The binder covers a surface of DDRGK domain-containing protein 1 made of short strands, their adjoining loops and a neighbouring helix, where hydrophobic side chains lie among charged ones. Every structure and outcome here is computed by a prediction model, not measured.

The target sequence: MTEEQSHSFLTEFINYVKQSKVVLLEDLASQVGLWTQDTINRIQDLLVEGTLTGVMDDWGKFIYIIPEELASVANFI

The starting binder, a 79-residue minibinder: HPMIAMMLAPLIQMLVGLLKMRRKLINEYEKILAEPPSKESEKAKQRRLLEKLKEILMLSRNIDQTKNMIEILLKKASQ

Backbone model:
Amino acid sequence: MTEEQSHSFLTEFINYVKQSKVVLLEDLASQVGLWTQDTINRIQDLLVEGTLTGVMDDWGKFIYIIPEELASVANFI
Amino acid sequence: HPMIAMMLAPLIQMLVGLLKMRRKLINEYEKILAEPPSKESEKAKQRRLLEKLKEILMLSRNIDQTKNMIEILLKKASQ
């Protein structure tokens, strides 16, 4: 696997999440050809790195949050 | 051991309730996102979405705090 292929895969992964806004992680896993647990692990890694921001529930949904939304909510937290 | 179980039970019950409530709020958020075009301005729809997101994030904070309390009790039970 080349670095270009790895970057393209990651970009497609992130873009799918951003476009969907609310994504069922089973659907994301099916879309990118991963097991659901690997998809969950990848989302968690991206959240830790700060590459993504959002909320993941224990039922397999993820909400992508953009910086503008986060700033707006911070005024009330 | 039995004393810790007495303290854990209500926290676990609270966590389950908070998780169910967050799932309900997330479903409501999805419904707002999926609403067909209407006379409501996009600015008004975005405001409704942000209010729902605020509720979800506040609840997520409470969930994290409850999980932390459970973790502390489980750690003490192992001592």

The model cannot place this binder on the target with confidence. Each design mutates the incumbent, the best binder so far, and is compared with it.

Does asparagine 27 to serine, in the binder's first helix, weaken binding?

Result: No, predicted binding looks unaffected. The short serine makes no lasting contact with the target, and the starting binder remains the incumbent.

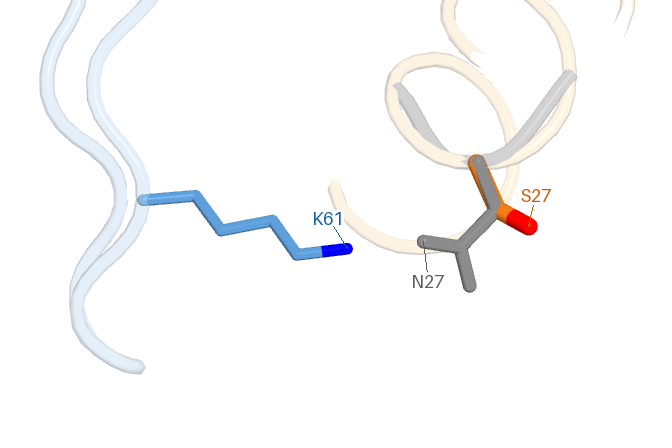
Asparagine 27 to serine near target Lys61, with the old side chain gray, the new one orange and target residues blue, as in every close-up. Here and below, any dashes link polar atoms that lie close in one sampled model; a bond that most other predictions lack is treated as absent in the text.

If you try glutamate 30 to asparagine with leucine 33 to glutamine, what do you anticipate?

Result: A predicted decline. The first helix gives up a charge and a hydrophobic side chain, but neither binder docks reliably, so contacts cannot explain the loss.

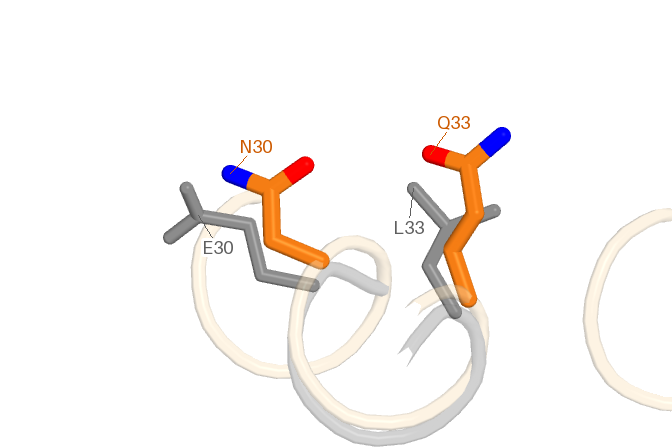
Glutamate 30 to asparagine and leucine 33 to glutamine, the old binder overlaid on the new pose, with no target residue near enough to draw.

Give me a call on arginine 23 to glutamine: keep, cut, or indifferent?

Result: Cut; computed binding worsens. This first-helix position stays polar but loses its charge, and the placement remains too uncertain to show why that hurts.

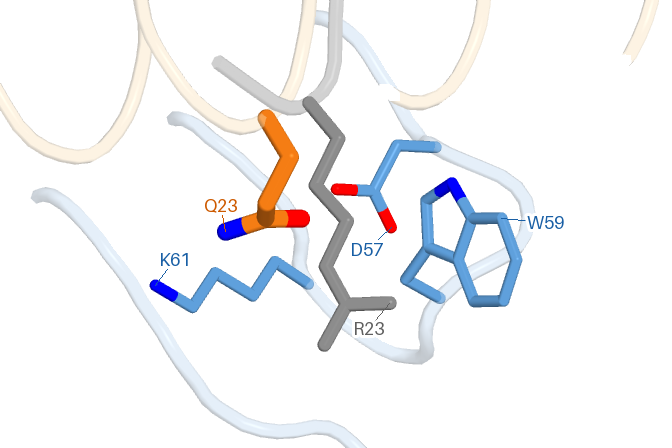
Arginine 23 to glutamine, with target Asp57, Trp59 and Lys61.

Does glutamate 30 to arginine weaken binding?

Result: No, modelled binding is about the same. Reversing the charge leaves the binder without a settled position, and the incumbent stands.

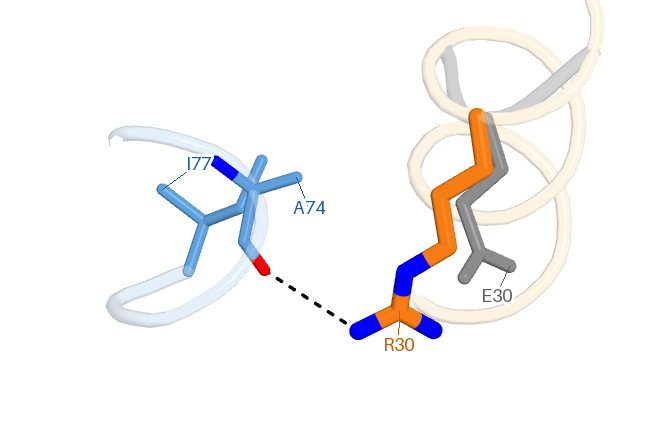
Glutamate 30 to arginine near target Ala74 and Ile77, the old binder overlaid on the new pose.

What would you expect from arginine 23 to alanine?

Result: Essentially no predicted change. Docking stays uncertain, and alanine is not adopted. Since a methyl group does as well, arginine probably contributes little here.

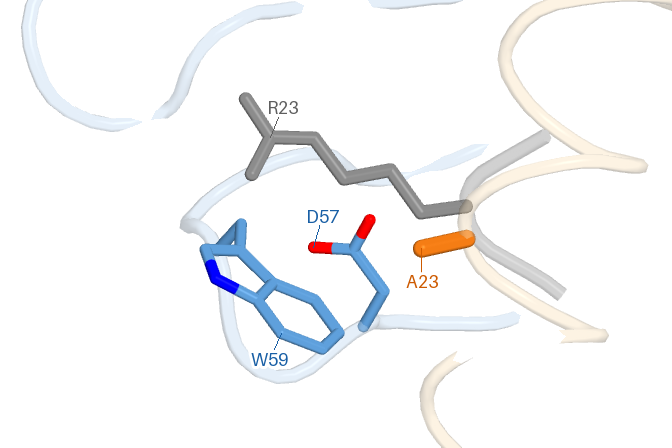
Arginine 23 to alanine, with target Asp57 and Trp59.

Your call on arginine 23 to histidine: keep, cut, or indifferent?

Result: Keep; predicted binding improves. The binder now takes a definite position, with His23 hydrogen-bonding to target Asp57 and resting against Trp59. A compact ring with polar nitrogens plausibly suits an acid and an aromatic neighbour at once. This is the new incumbent.

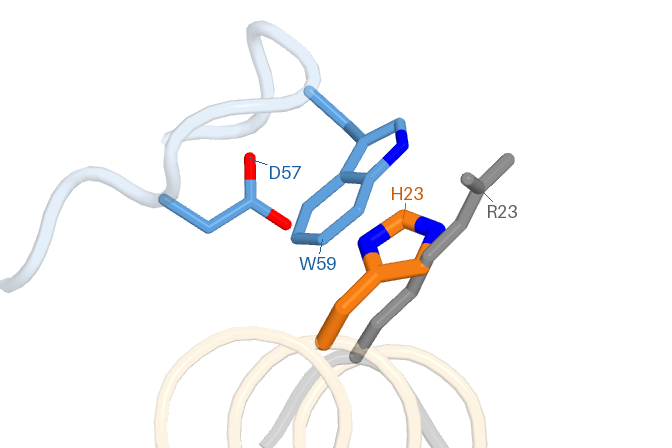
Arginine 23 to histidine, with target Asp57 and Trp59.

Does arginine 22 to tryptophan, next door in the binder, weaken binding?

Result: Yes, greatly, in the prediction. Arg22 lies against target Val55 and hydrogen-bonds to the backbone of Met56. With tryptophan the docking becomes unreliable, perhaps because the rigid rings cannot reproduce that flexible reach.

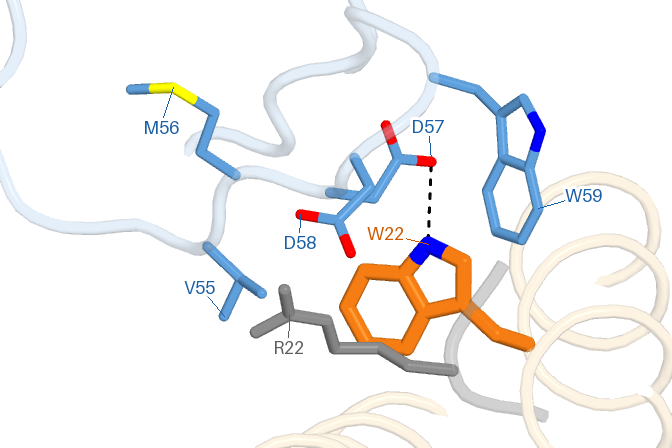
Arginine 22 to tryptophan beside the target stretch from Val55 to Trp59.

Suppose you combine leucine 19 to lysine with isoleucine 26 to phenylalanine, both in the first helix. What follows?

Result: A large predicted improvement. Leu19 touches target Asp58 and Trp59; lysine instead forms a salt bridge with Asp58, as binder Arg22 now does in place of its earlier contacts. Ile26 meets target Asp57, Lys61 and Ile63, while phenylalanine spreads farther across the strands to include Val55, Met56 and Phe62. Charge pairing and broader packing could both help, so the credit is unassigned. Both mutations enter the incumbent.

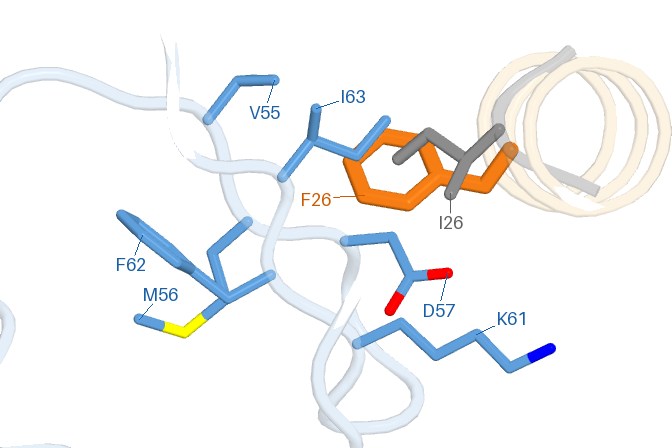
Isoleucine 26 to phenylalanine, with target Val55, Met56, Asp57, Lys61, Phe62 and Ile63.

Keep, cut, or indifferent on lysine 19 to leucine with phenylalanine 26 to serine?

Result: Cut; computed binding worsens sharply. Leucine still touches target Asp58, but the salt bridges from binder positions 19 and 22 vanish. Serine only grazes the strands that phenylalanine covers. Either loss could be responsible.

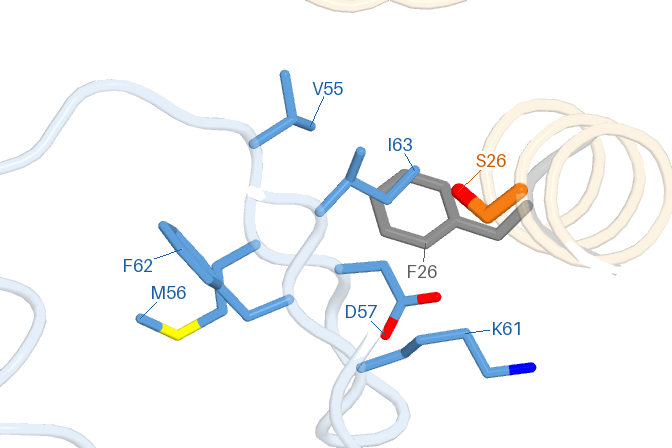
Phenylalanine 26 to serine, with target Val55, Met56, Asp57, Lys61, Phe62 and Ile63.

Does isoleucine 56 to phenylalanine, in the binder's second helix, weaken binding?

Result: Yes, predicted binding falls steeply. Both side chains meet target Val55, but binder Tyr29, Leu33 and Leu50 lose their contacts with target Val22, Lys21 and Ser72, respectively. The larger ring may shift the helices, and a new hydrogen bond from binder Gln46 to target Glu69 does not compensate.

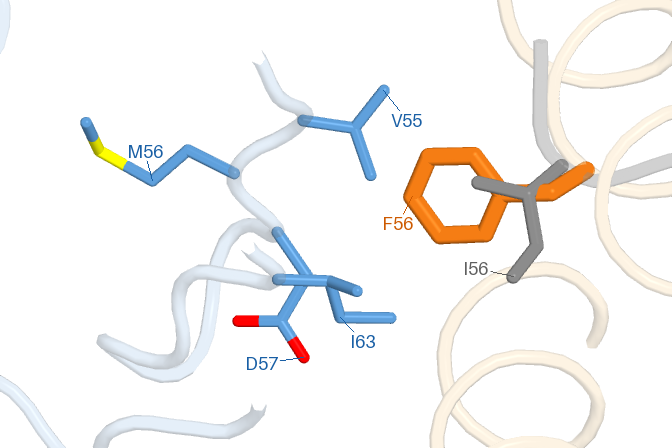
Isoleucine 56 to phenylalanine, with target Val55, Met56, Asp57 and Ile63.

What do you anticipate from asparagine 27 to arginine with leucine 53 to arginine?

Result: A large modelled decline. In the incumbent, Asn27 hydrogen-bonds to target Lys61, and Leu53 in the second helix lies against target Ile65 and Glu69. The variant has no dependable placement. One arginine may repel the lysine, or the other may disrupt hydrophobic packing.

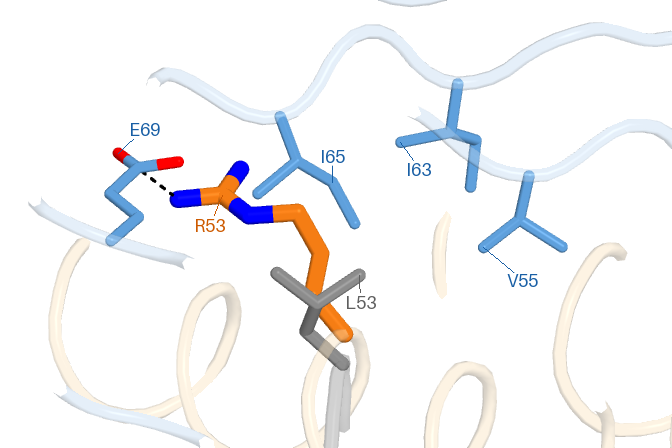
Leucine 53 to arginine, with target Val55, Ile63, Ile65 and Glu69.

Give me a call on tyrosine 29 to glutamine, in the first helix.

Result: Cut; predicted binding is far worse. Tyrosine rests on target Val22 and Ile63, and with glutamine the model no longer settles on a position. A flexible amide is probably poor cover for these hydrophobic residues.

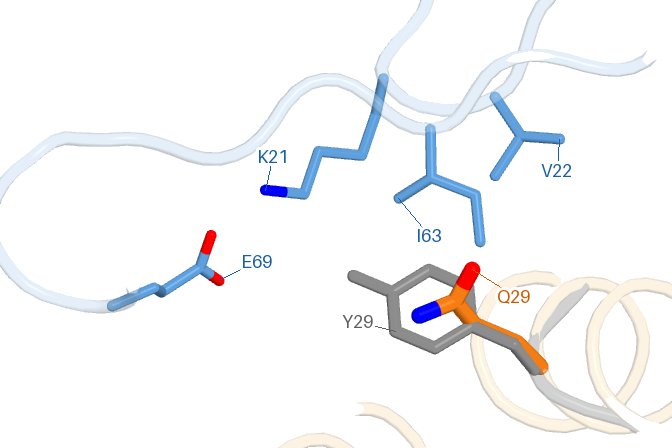
Tyrosine 29 to glutamine near target Lys21, Val22, Ile63 and Glu69, the variant overlaid on the incumbent's pose.

Does leucine 50 to histidine, in the second helix, weaken binding?

Result: Yes, in the model it does. Leucine sits against Glu69 and Ser72 of the target helix, whereas histidine merely brushes them and Val73. The ring seems to fit this surface less closely.

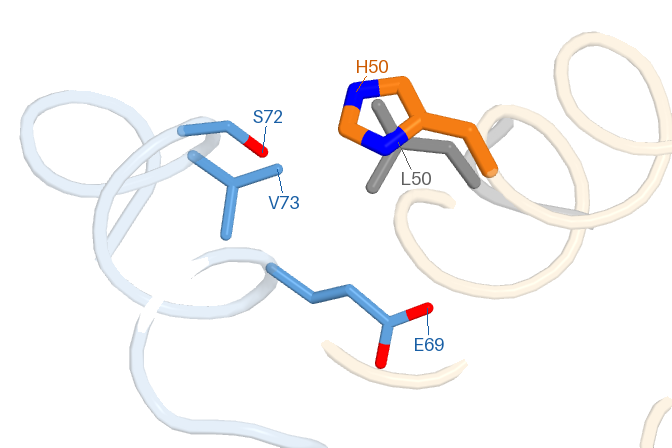
Leucine 50 to histidine, with target Glu69, Ser72 and Val73.

If you try tyrosine 29 to tryptophan with leucine 33 to phenylalanine, what happens?

Result: A steep predicted decline. Tryptophan keeps target Val22 and Ile63 and adds Lys21, which position 33 touches both before and after. These contacts do not explain the drop, though the extra bulk may fit poorly.

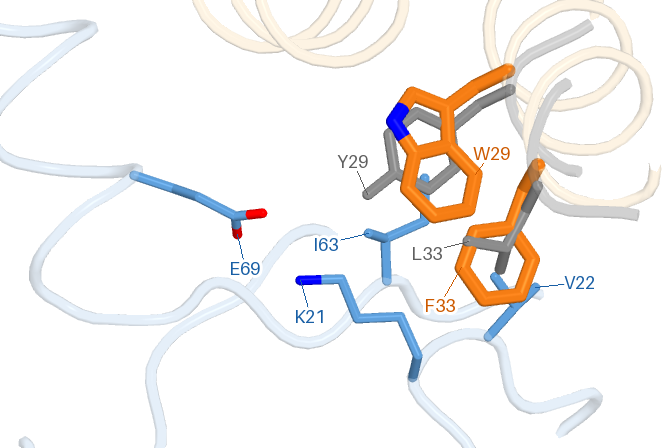
Tyrosine 29 to tryptophan and leucine 33 to phenylalanine, with target Lys21, Val22, Ile63 and Glu69.

Keep, cut, or indifferent on lysine 19 to arginine with tyrosine 29 to leucine?

Result: Cut; computed binding is much worse. Arginine preserves the salt bridge to target Asp58. Leucine holds target Ile63 but loses Val22, and binder Leu33 and Leu50 also shed contacts. That casts suspicion on position 29, without isolating it.

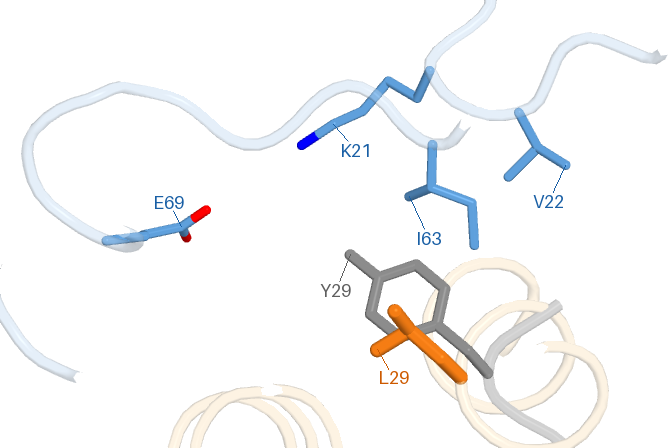
Tyrosine 29 to leucine, with target Lys21, Val22, Ile63 and Glu69.

Does isoleucine 12 to asparagine with leucine 50 to arginine weaken binding?

Result: No, the pair strengthens predicted binding. Position 12, in the first helix, has no persistent target contact either way. Where leucine simply leans on target Glu69 and Ser72, arginine forms a salt bridge with the former, hydrogen-bonds to the latter and reaches Val73. Binder Leu57 also moves from target Val55 to Leu70. Arginine's length and charge offer a likely explanation, though it is not tested alone. Both mutations join the incumbent.

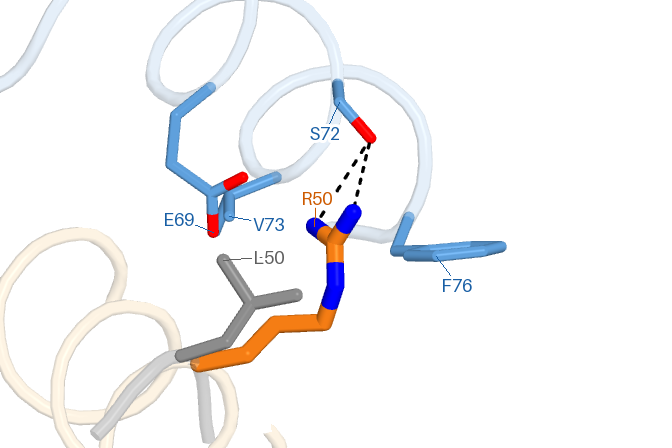
Leucine 50 to arginine, with target Glu69, Ser72, Val73 and Phe76.

What would you expect from tyrosine 29 to phenylalanine?

Result: A predicted decline. The ring retains target Val22 and Ile63 and adds Lys21, while binder Leu53 and Arg61 lose touch with target Val73 and Ile77. The hydroxyl appears to matter, although no hydrogen bond to the target accounts for it.

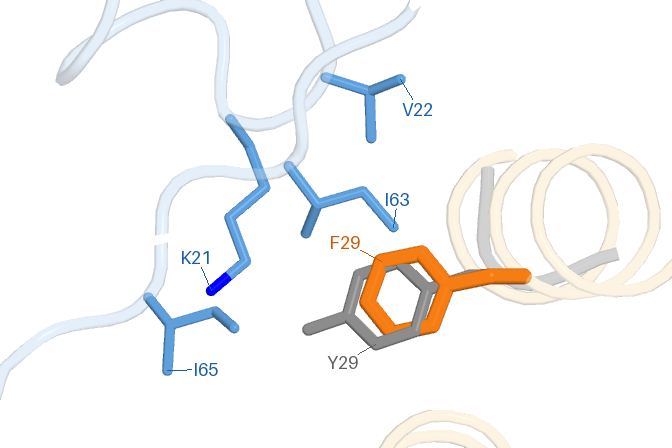
Tyrosine 29 to phenylalanine, with target Lys21, Val22, Ile63 and Ile65.

Your call on histidine 23 to leucine?

Result: Cut; modelled binding worsens greatly. Leucine keeps target Trp59 but loses both the packing and the hydrogen bond with Asp57. Hydrophobic contact alone seems insufficient here.

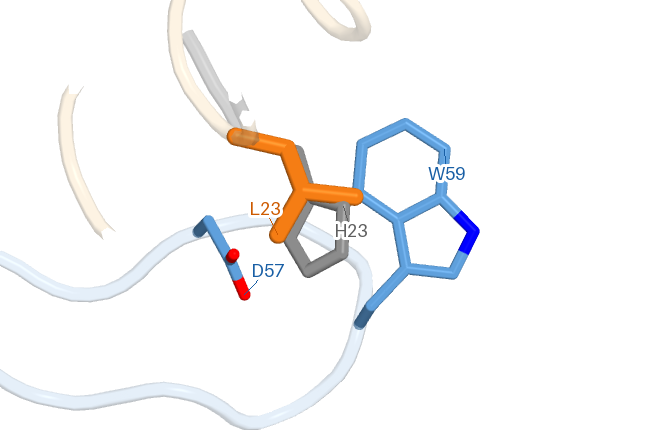
Histidine 23 to leucine, with target Asp57 and Trp59.

Does histidine 23 to phenylalanine with phenylalanine 26 to isoleucine weaken binding?

Result: Yes, severely, by prediction. Phe23 meets target Trp59 but cannot hydrogen-bond to Asp57. Ile26 retains target Asp57 and Ile63 but gives up Val55, Met56 and Lys61, and binder Arg22 loses its salt bridge. Either mutation, or both, may cause the fall.

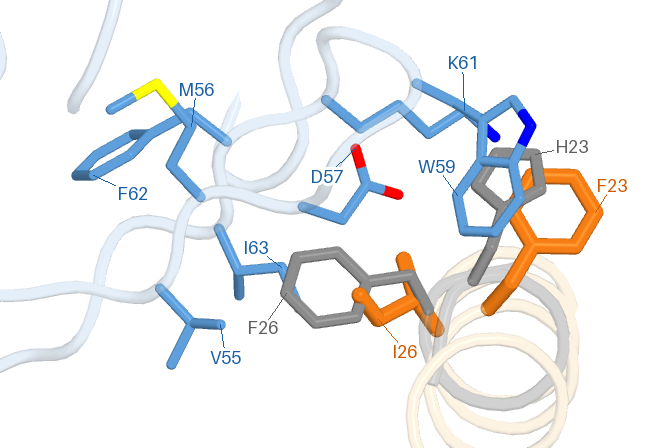
Histidine 23 to phenylalanine and phenylalanine 26 to isoleucine, with target Val55, Asp57, Trp59, Lys61 and Ile63.

The best design overall carries Asn12, Lys19, His23, Phe26 and Arg50. It docks confidently and is predicted to bind far better than the starting binder.

Its sequence: HPMIAMMLAPLNQMLVGLKKMRHKLFNEYEKILAEPPSKESEKAKQRRLREKLKEILMLSRNIDQTKNMIEILLKKASQ

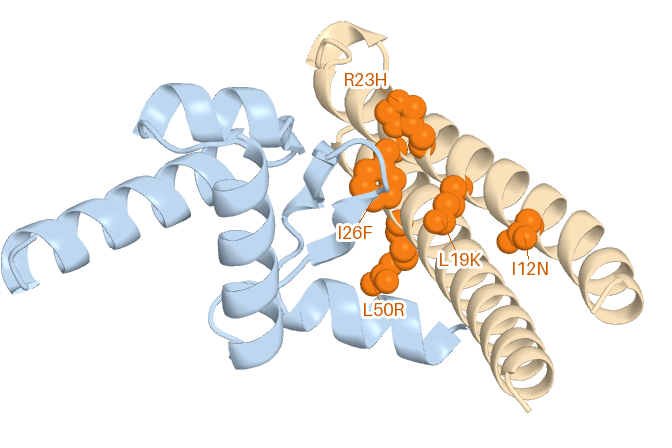
The final complex, target pale blue and binder pale orange, with side chains that differ from the start as orange spheres.

So what does this target want? Along the binder's first helix, the predictions favor positive charges at 19 and 22 facing target Asp58, and histidine at 23 to hydrogen-bond with Asp57 while touching Trp59. They favor phenylalanine at 26 across the strands and tyrosine at 29 over target Val22 and Ile63. Binder Asn27 and Glu30 supply polar partners for target Lys61.

Along the second helix, they favor arginine at 50 beside target Glu69 and Ser72, with binder Leu53, Lys54, Leu57, Met58 and Arg61 covering the hydrophobic patch around target Val73 and Ile77.

The predictions argue against bulky rings at binder positions 22 and 56, a purely hydrophobic residue at 23, histidine at 50 and every replacement tried for Tyr29. Smaller side chains at 26 and arginines at 27 and 53 also look unfavorable, though that evidence comes only from paired mutations.